Side-chain substitutions in a nanobody directed at an EthD domain protein

The target is an EthD domain-containing protein from Actinomycetes, and the binder is a nanobody (VHH) of 113 residues. All structures and binding effects described here are model predictions, and experiments might show something different.

Target sequence: MAESLLLAWASPASQESLAEFDTWYDEVHIPELRAAIPSISRVQRFQLVDPANGPTGRYLAVYEMDDADVAAAAAALGGGVKSGRIRMTAAMDTAITPPVTQWYQAHQA

Starting nanobody: QVQLVESGGGLVQPGRSLRLSCAASGYTITLHDLAWYRQAPGKQRELVASIMFYGLASYADSVKGRFTISRDNGKNTVYLQMNSLKPEDTAVYYCNVGADEYWGQGTQVTVSS

Predicted starting complex, target first:
């Protein structure tokens, strides 16, 4: 059972960049995040869909973590990016629909 | 409670610069993505710039090369440096923490000859 989540929203820089964006995400970015945040137990990527108009150009990666310490995970991610251990890509949109992160802990009512 | 307070807006002539600040209180911004939005009268609010908690900045095409977003986690503050201002930059500017979670009250920027 996941104790916490990272939701990472991102878009390709253009339709022409989509294949490069997907390859980077699946083959470079996710493995590097898993190395930086050992508590990641499962990762799945999703495409945002408008129920009336169909698929959009916006994507979500959901990282499930077995550790509730989201602050430690966020610090590890930030450190990895700054050190170059977690690589970014020019194929990701940093203009029209930039990346966004959200952190969640399991909610017990 | 949590407050975001924008400052630094004003009336300036085209080609001049302004620096906006957004100070957070009751809330620590260190591990949050931050953004500046603007809204002109009769128009929808638009994203101007964002900065990830790890420092990656993004800019709308209309401001790229002229505006710079930055953060100072030690002062719990996000900035927008606006250079080469144009009349079309006239708007109320809002800072935002997280995806729509917290918003400031806005600061007016007016660029007029």
């Amino acid at each position: 059972m996941a104790e916490s989540l990272l939701l990472a929203w991102a878009s390709p820089a253009s339709q022409e960049s989509l294949a490069e964006f997907d390859t980077w995400y699946d083959e470079v970015h996710i493995p590097e995040l898993r190395a930086a945040i050992p508590s990641i137990s499962r990762v799945q990527r999703f495409q945002l869909v408008d129920p009336a108009n169909g698929p959009t150009g916006r994507y979500l990666a959901v990282y499930e973590m077995d550790d509730a310490d989201v602050a430690a995970a966020a610090a590890a991610l930030g450190g990895g990016v700054k050190s170059g251990r977690i690589r970014m890509t020019a194929a990701m949109d940093t203009a029209i629909t930039p990346p966004v992160t959200q952190w969640y802990q399991a909610h017990q009512a | 409670q949590v407050q975001l307070v924008e400052s630094g807006g004003g009336l300036v002539q085209p080609g001049r610069s302004l620096r906006l600040s957004c100070a957070a209180s009751g809330y620590t911004i260190t591990l949050h993505d931050l953004a500046w939005y603007r809204q002109a009268p009769g128009k929808q609010r638009e994203l101007v710039a964002s900065i990830m908690f790890y420092g990656l900045a993004s800019y709308a095409d209309s401001v790229k090369g002229r505006f710079t977003i930055s953060r100072d986690n030690g002062k719990n503050t996000v900035y927008l440096q606006m250079n080469s201002l144009k009349p079309e930059d006239t708007a109320v500017y809002y800072c935002n923490v997280g995806a729509d979670e917290y918003w400031g009250q806005g600061t007016q920027v007016t660029v007029s000859s």

Residues are numbered sequentially along each chain, not by an antibody scheme. The starting design lies across a helix, a loop and a strand of the target. From the binder's CDR1, Leu31 rests on Ala71 and Ala74 of the helix, while Asp33 hydrogen-bonds to the backbone and side chain of the strand residue Thr101.

In CDR2, Met52 lies against the target's Pro99 and Val100, Phe53 against Ala74, Leu77, Thr101 and Trp103, and Tyr54 against Gly78, Val81 and Met88. The binder's Ser58 and Tyr59 each hydrogen-bond to the backbone of Thr94 in the target loop, and Ser58 and the framework residue Leu47 both touch the target's Pro98.

Trial 1. With Y54N set against the starting design, the predicted binding advantage goes to the starting design by a wide margin. The binder's Tyr54 covers Gly78, Val81 and Met88, a largely nonpolar patch of the target. With asparagine there, no reliable pose emerges. A short, polar amide is probably a poor replacement for a broad ring on this surface.

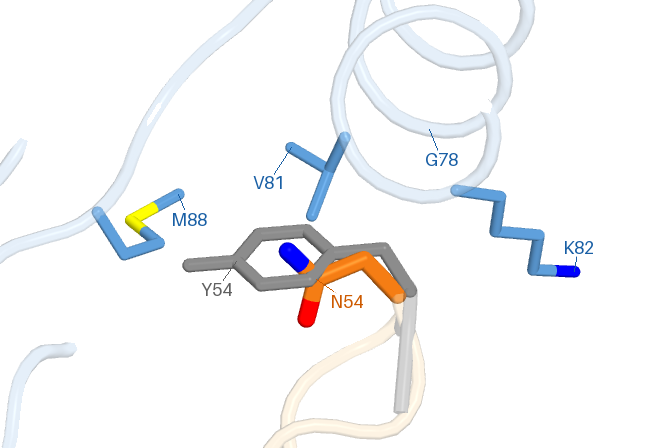
Y54N laid onto the earlier pose near the target's Gly78, Val81, Lys82 and Met88, with the old side chain gray, the new one orange and target residues blue. Here and below, any dashes link polar atoms that lie close in one sampled model; a bond that most other predictions lack is treated as absent in the text.

Trial 2. The M52Y variant is predicted to lose much of its affinity for the target. Met52 of CDR2 lies along the target's Pro99 and Val100, and the tyrosine variant cannot be placed with confidence. Methionine can bend to follow a surface, whereas a rigid ring may need more room than this site offers.

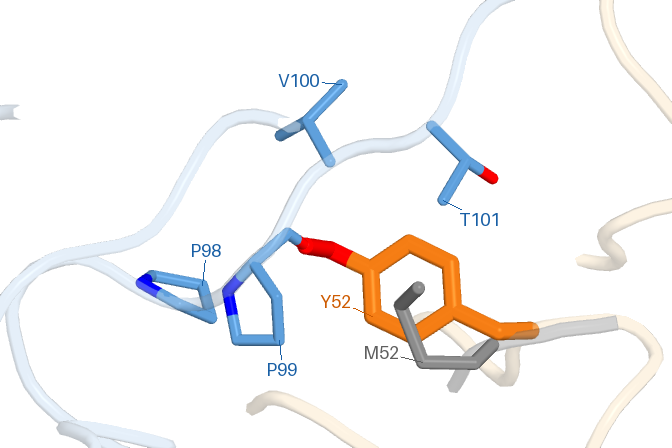
M52Y beside the target's Pro98, Pro99, Val100 and Thr101.

Trial 3. Under A99Q, the computed affinity hardly moves. Ala99 in the binder's CDR3 only grazes the target's Gln102, and the longer glutamine makes fuller contact with it. The added contact may be offset by the cost of immobilizing a flexible polar side chain. Alanine is retained.

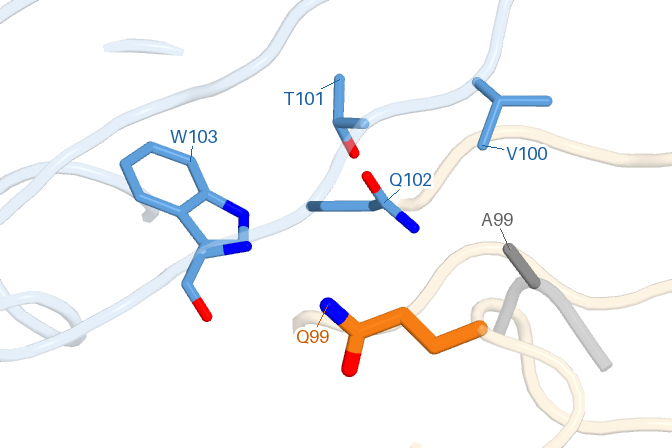
A99Q with the target's Val100, Thr101, Gln102 and Trp103.

Trial 4. Between S50L and the best design so far, modelled binding strongly favors the existing design. Ser50 of CDR2 makes only slight contact with the target's Pro98. Leucine might seem a natural partner for a proline ring, but the variant finds no dependable binding position. A light contact need not imply spare room, and the larger side chain may crowd the interface.

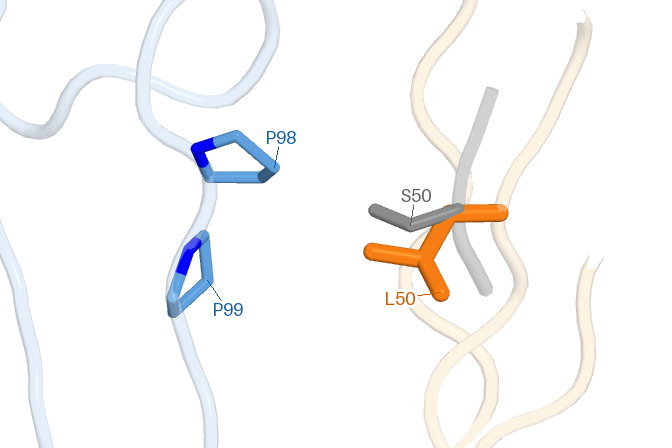
S50L near the target's Pro98 and Pro99.

Trial 5. The variant combining L56F and S58L in CDR2 is expected to lose a great deal of affinity. Leu56 brushes the target's Met92, Thr94 and Pro99, whereas Phe56 holds no consistent contact. Leu58 touches Thr94 and Pro99, but lacks the serine hydroxyl and makes no hydrogen bond to the Thr94 backbone.

Elsewhere, the binder's Leu47 and Ser50 gain contact with Ala95 and Pro98, while Leu31 leaves the target helix and Met52 leaves Val100. This suggests that the whole binder shifts, though the loss cannot be assigned to either substitution alone.

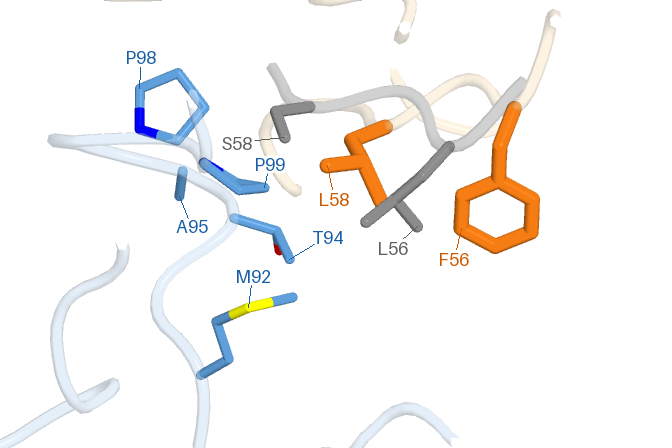
L56F and S58L with the target's Met92, Thr94, Ala95, Pro98 and Pro99.

Trial 6. Under Y59Q, predicted affinity moves downward. Tyr59 of CDR2 forms a backbone-to-backbone hydrogen bond with the target's Thr94, while Gln59 merely skims Thr94 and Ala95. Since that bond uses no side-chain atoms, the effect is presumably indirect, perhaps through a change in how this stretch of the binder is supported.

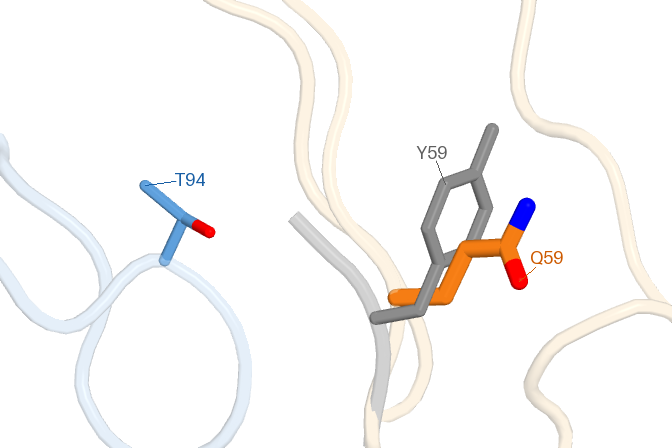
Y59Q beside the target's Thr94.

Trial 7. Comparing L31R with the best design so far, the computed advantage lies with the existing design. Leu31 of CDR1 touches both Ala71 and Ala74 on the target helix, and arginine keeps only Ala74. Alanine methyl groups offer nothing to balance a positive charge, which probably makes leucine the better match.

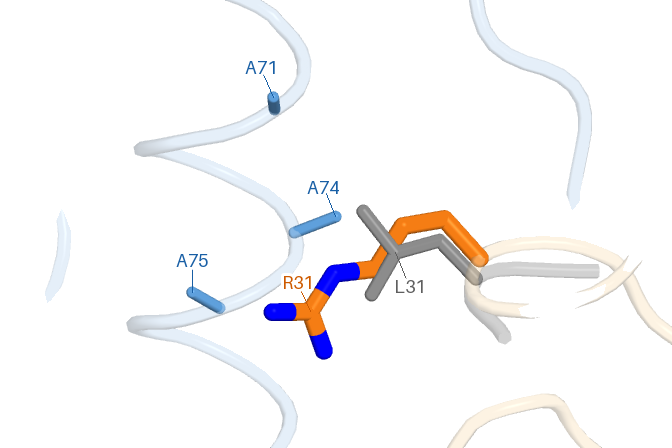
L31R against the target's Ala71, Ala74 and Ala75.

Trial 8. The L56Y variant is predicted to lose affinity. Tyrosine turns the light contacts of the binder's Leu56 into firmer contact with the target's Thr94, and the binder's Ala99 settles against Gln102. However, Ser58 loses its hydrogen bond to Thr94 and its contact with Pro98, and Tyr54 parts from Met88. The ring appears to gain its place at the expense of its neighbors.

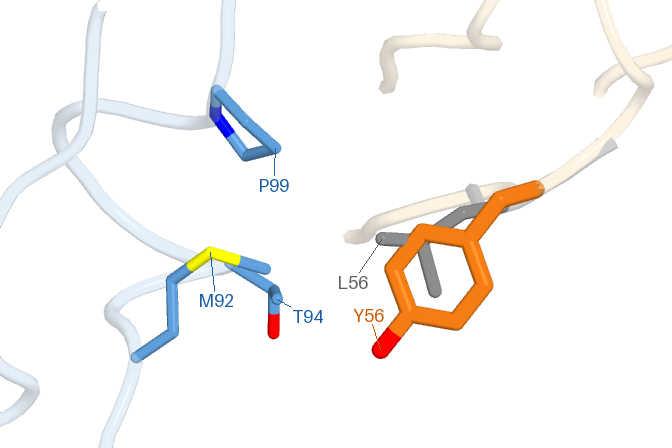
L56Y with the target's Met92, Thr94 and Pro99.

Trial 9. Under Y54L, modelled affinity falls steeply. The binder's Tyr54 again gives up its place over the target's Gly78, Val81 and Met88, and no convincing complex results. Leucine is nonpolar yet fares as poorly as asparagine, so hydrophobicity alone seems insufficient. The reach and flat face of the ring probably matter, especially over a glycine, which leaves the helix backbone exposed.

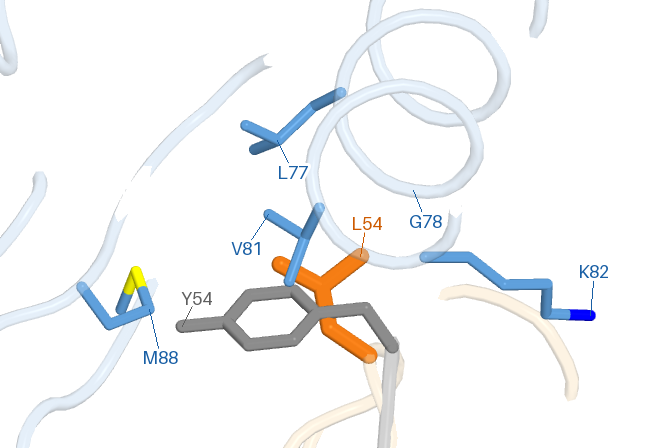
Y54L near the target's Leu77, Gly78, Val81, Lys82 and Met88.

Trial 10. With F53A against the best design so far, the existing design has a large advantage in predicted binding. The binder's Phe53 bridges the target helix, at Ala74 and Leu77, and the strand, at Thr101 and Trp103. The alanine variant has no well-defined pose, probably because a methyl group leaves most of that space empty.

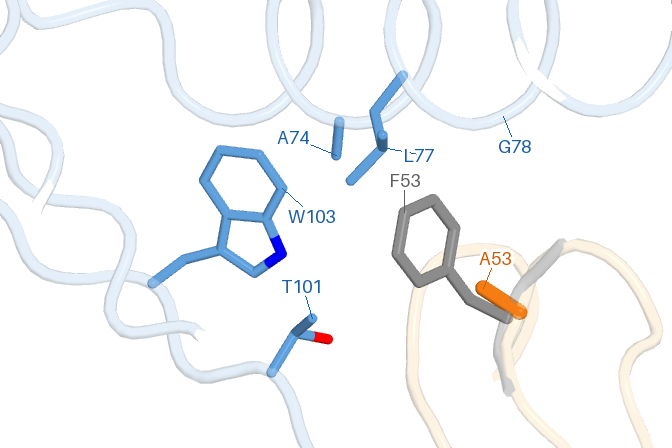
F53A among the target's Ala74, Leu77, Gly78, Thr101 and Trp103.

Trial 11. The G98A variant is predicted to gain affinity for the target. Neither glycine nor alanine at this CDR3 position holds a steady contact with the target in this comparison, so the contacts do not explain the gain. One possibility is that alanine, with less backbone freedom, steadies the loop. G98A is carried forward in the new best design so far.

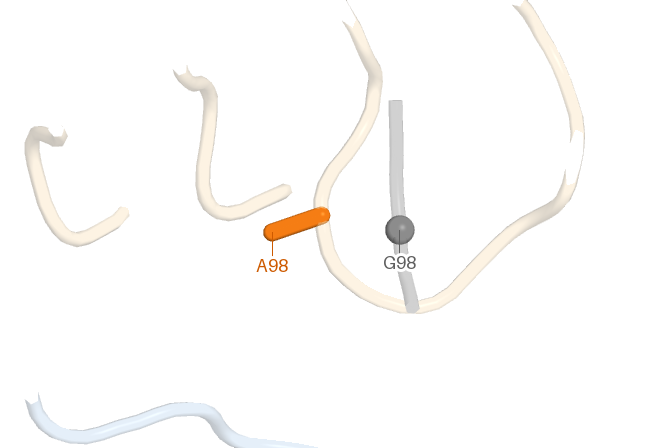
G98A, with no target residue close enough to be drawn.

Trial 12. Under D33Y, computed affinity drops sharply. Asp33 of CDR1 hydrogen-bonds to both the backbone and the side chain of the target's Thr101, and with tyrosine the binder's placement becomes uncertain. A compact carboxylate can accept hydrogen bonds from two nearby donors, an arrangement that a single hydroxyl at the end of a long ring is unlikely to reproduce.

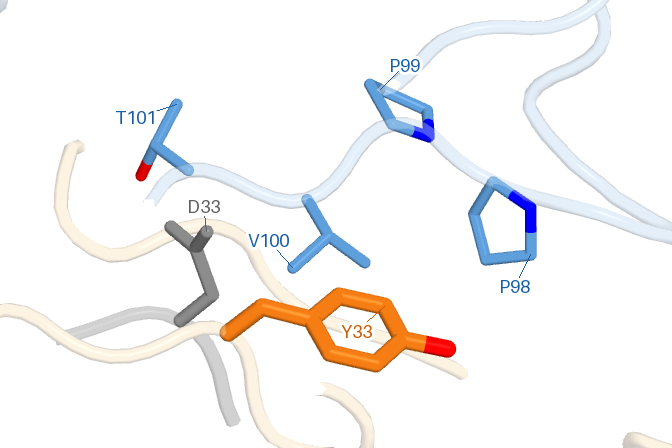
D33Y beside the target's Pro98, Pro99, Val100 and Thr101.

Trial 13. Between L56M and the best design so far, the predicted advantage goes to the variant. The binder's Met56 lightly touches the target's Met88, Met92 and Pro99, where leucine touched Met92, Thr94 and Pro99. Elsewhere, the backbone of the binder's Ala99 gains a hydrogen bond to Gln102, and Met52 loses contact with Val100. An unbranched, flexible chain may fit this edge more easily than leucine or a ring. L56M is kept alongside G98A.

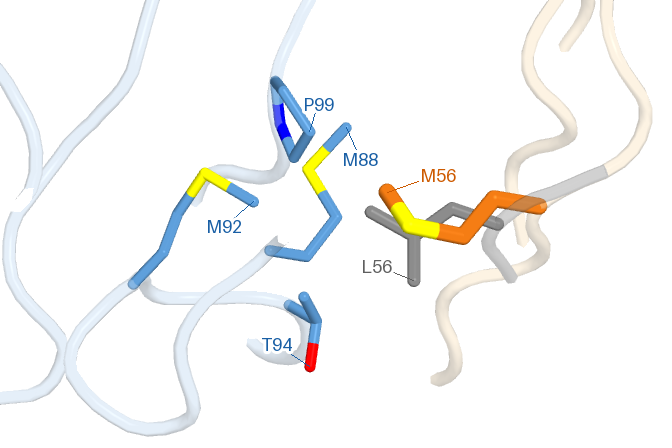
L56M with the target's Met88, Met92, Thr94 and Pro99.

Trial 14. The variant carrying F53V and Y54L is expected to lose much of its affinity. At this stage the binder's Phe53 contacts the target's Ala74, Leu77 and Trp103, and Tyr54 contacts Gly78, Val81 and Met88. With both rings replaced by smaller aliphatic groups, no credible pose remains. Y54L was already very damaging alone, so this trial says little about valine itself.

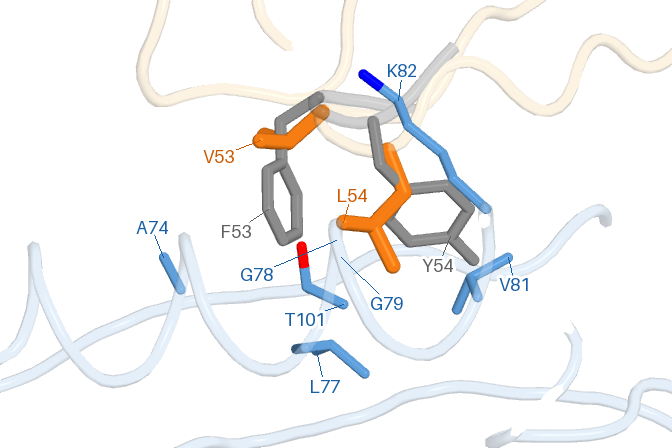
F53V and Y54L laid onto the earlier pose near the target's Ala74, Leu77, Gly78, Val81 and Thr101.

Trial 15. Under M52Q, modelled affinity moves far downward. Glutamine keeps the contact that the binder's Met52 makes with the target's Pro99, and Ser50 gains contact with Pro98. However, Ser58 leaves Pro98 and Tyr59 loses its backbone bond to Thr94. Glutamine resembles methionine in size, so its polarity is the likely problem. Together with M52Y, this suggests that the site needs a chain both slender and nonpolar.

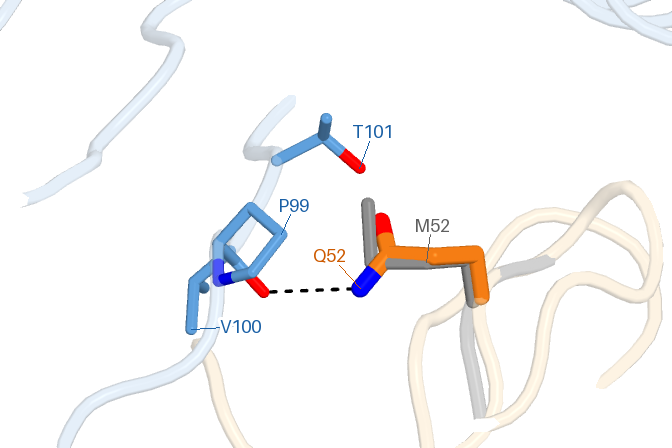
M52Q beside the target's Pro99, Val100 and Thr101.

Trial 16. Y59L against the best design so far is roughly a tie in predicted binding. The binder's Leu59 preserves the backbone hydrogen bond to the target's Thr94, although the bond from Ala99 to Gln102 disappears. The ring therefore seems dispensable, and leucine may support the local backbone in a way that glutamine did not. Tyrosine is retained.

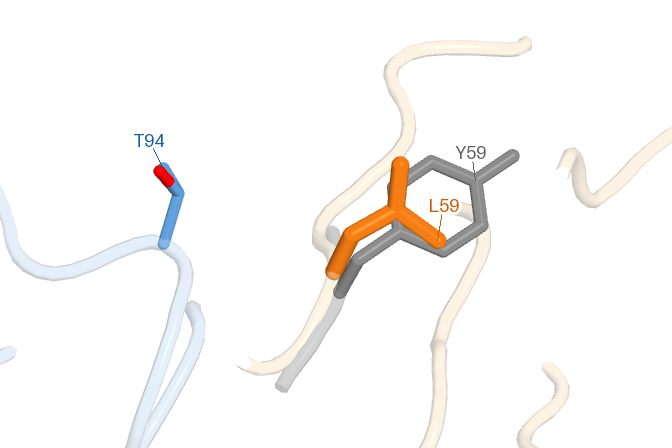
Y59L beside the target's Thr94.

Trial 17. The variant combining F53Y and S58N in CDR2 is predicted to gain affinity. Tyr53 keeps contact with the target's Ala74 and Trp103, loses Leu77, and adds a hydrogen bond to the Ala74 backbone. Asn58 touches Thr94 and Pro98, as serine does just before the change. The binder's Leu47 gains contact with Ile96, while Tyr59 loses its backbone bond to Thr94.

Adding a hydrogen bond while keeping the ring is a plausible source of the gain, but neither substitution is tested alone. Both are carried forward.

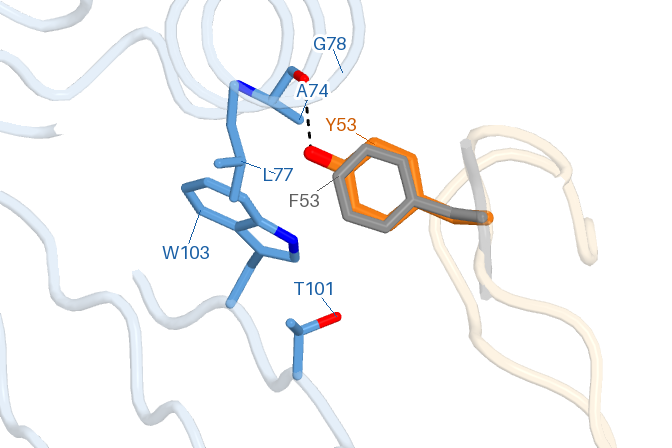
F53Y among the target's Ala74, Leu77, Gly78, Thr101 and Trp103.

Trial 18. Under D33L, computed affinity declines greatly. Leucine cannot make the hydrogen bonds that join the binder's Asp33 to the target's Thr101, and it only grazes Pro99. The binder's Leu31 gains contact with Trp103, but Leu47, Met52 and Asn58 lose Ile96, Pro99 and Pro98, respectively. As with D33Y, the result suggests that the aspartate's bonds help position the whole interface.

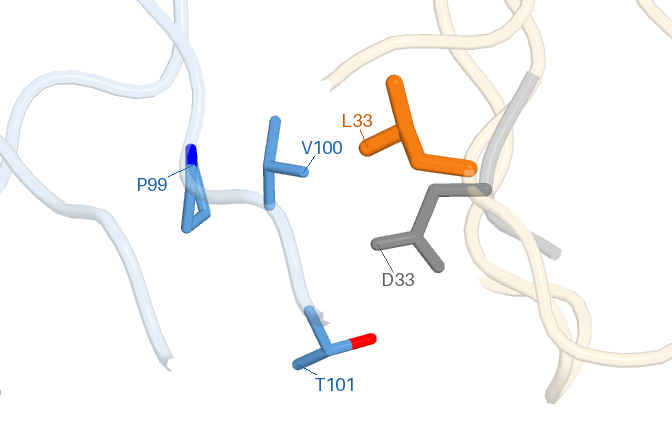
D33L near the target's Pro99, Val100 and Thr101.

The best design overall is the one from trial 17, which carries F53Y, L56M, S58N and G98A. It is predicted to bind far better than the starting design, and its interface is modelled with confidence.

Final nanobody: QVQLVESGGGLVQPGRSLRLSCAASGYTITLHDLAWYRQAPGKQRELVASIMYYGMANYADSVKGRFTISRDNGKNTVYLQMNSLKPEDTAVYYCNVAADEYWGQGTQVTVSS

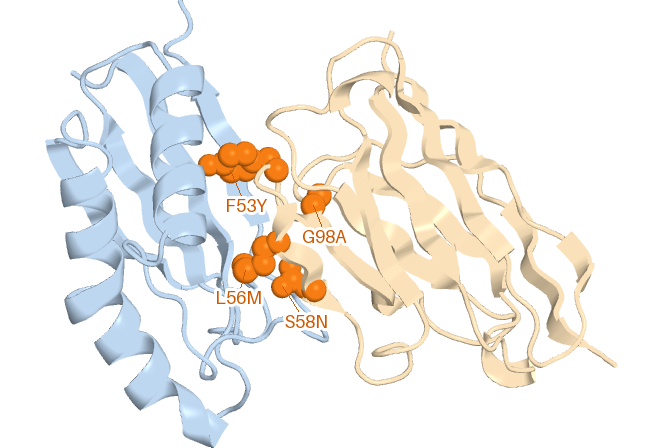
The final complex, with the target pale blue, the binder pale orange and the side chains that differ from the start shown as orange spheres.

For this target, the predictions favor a largely nonpolar interface held in register by well-placed hydrogen bonds. Binder positions 33, 52, 53 and 54 appear to carry it. Aspartate is favored at 33 to bond with the target's Thr101, and methionine at 52 to lie along Pro99. Aromatic rings are favored at 53 and 54, with Tyr53 meeting Ala74 and Trp103 and Tyr54 covering Gly78 and Val81.

Around this center, the binder's Leu31 suits the alanines of the target helix, while Leu47 and a small polar residue at 58 meet the loop around Pro98. Flexible methionine is preferred at 56, and position 59 accepts tyrosine or leucine. In CDR3, alanine is favored over glycine at 98. In the final model it touches the target's Val100, while the binder's Ala99 bonds through its backbone to Gln102.

The predictions argue against shrinking either ring, replacing Asp33 with leucine or tyrosine, adding bulk at 50, placing a ring at 52 or 56, or introducing glutamine at 52 or 59 or arginine at 31. They favor side chains that fit without displacing their neighbors, since one added contact often comes with losses elsewhere.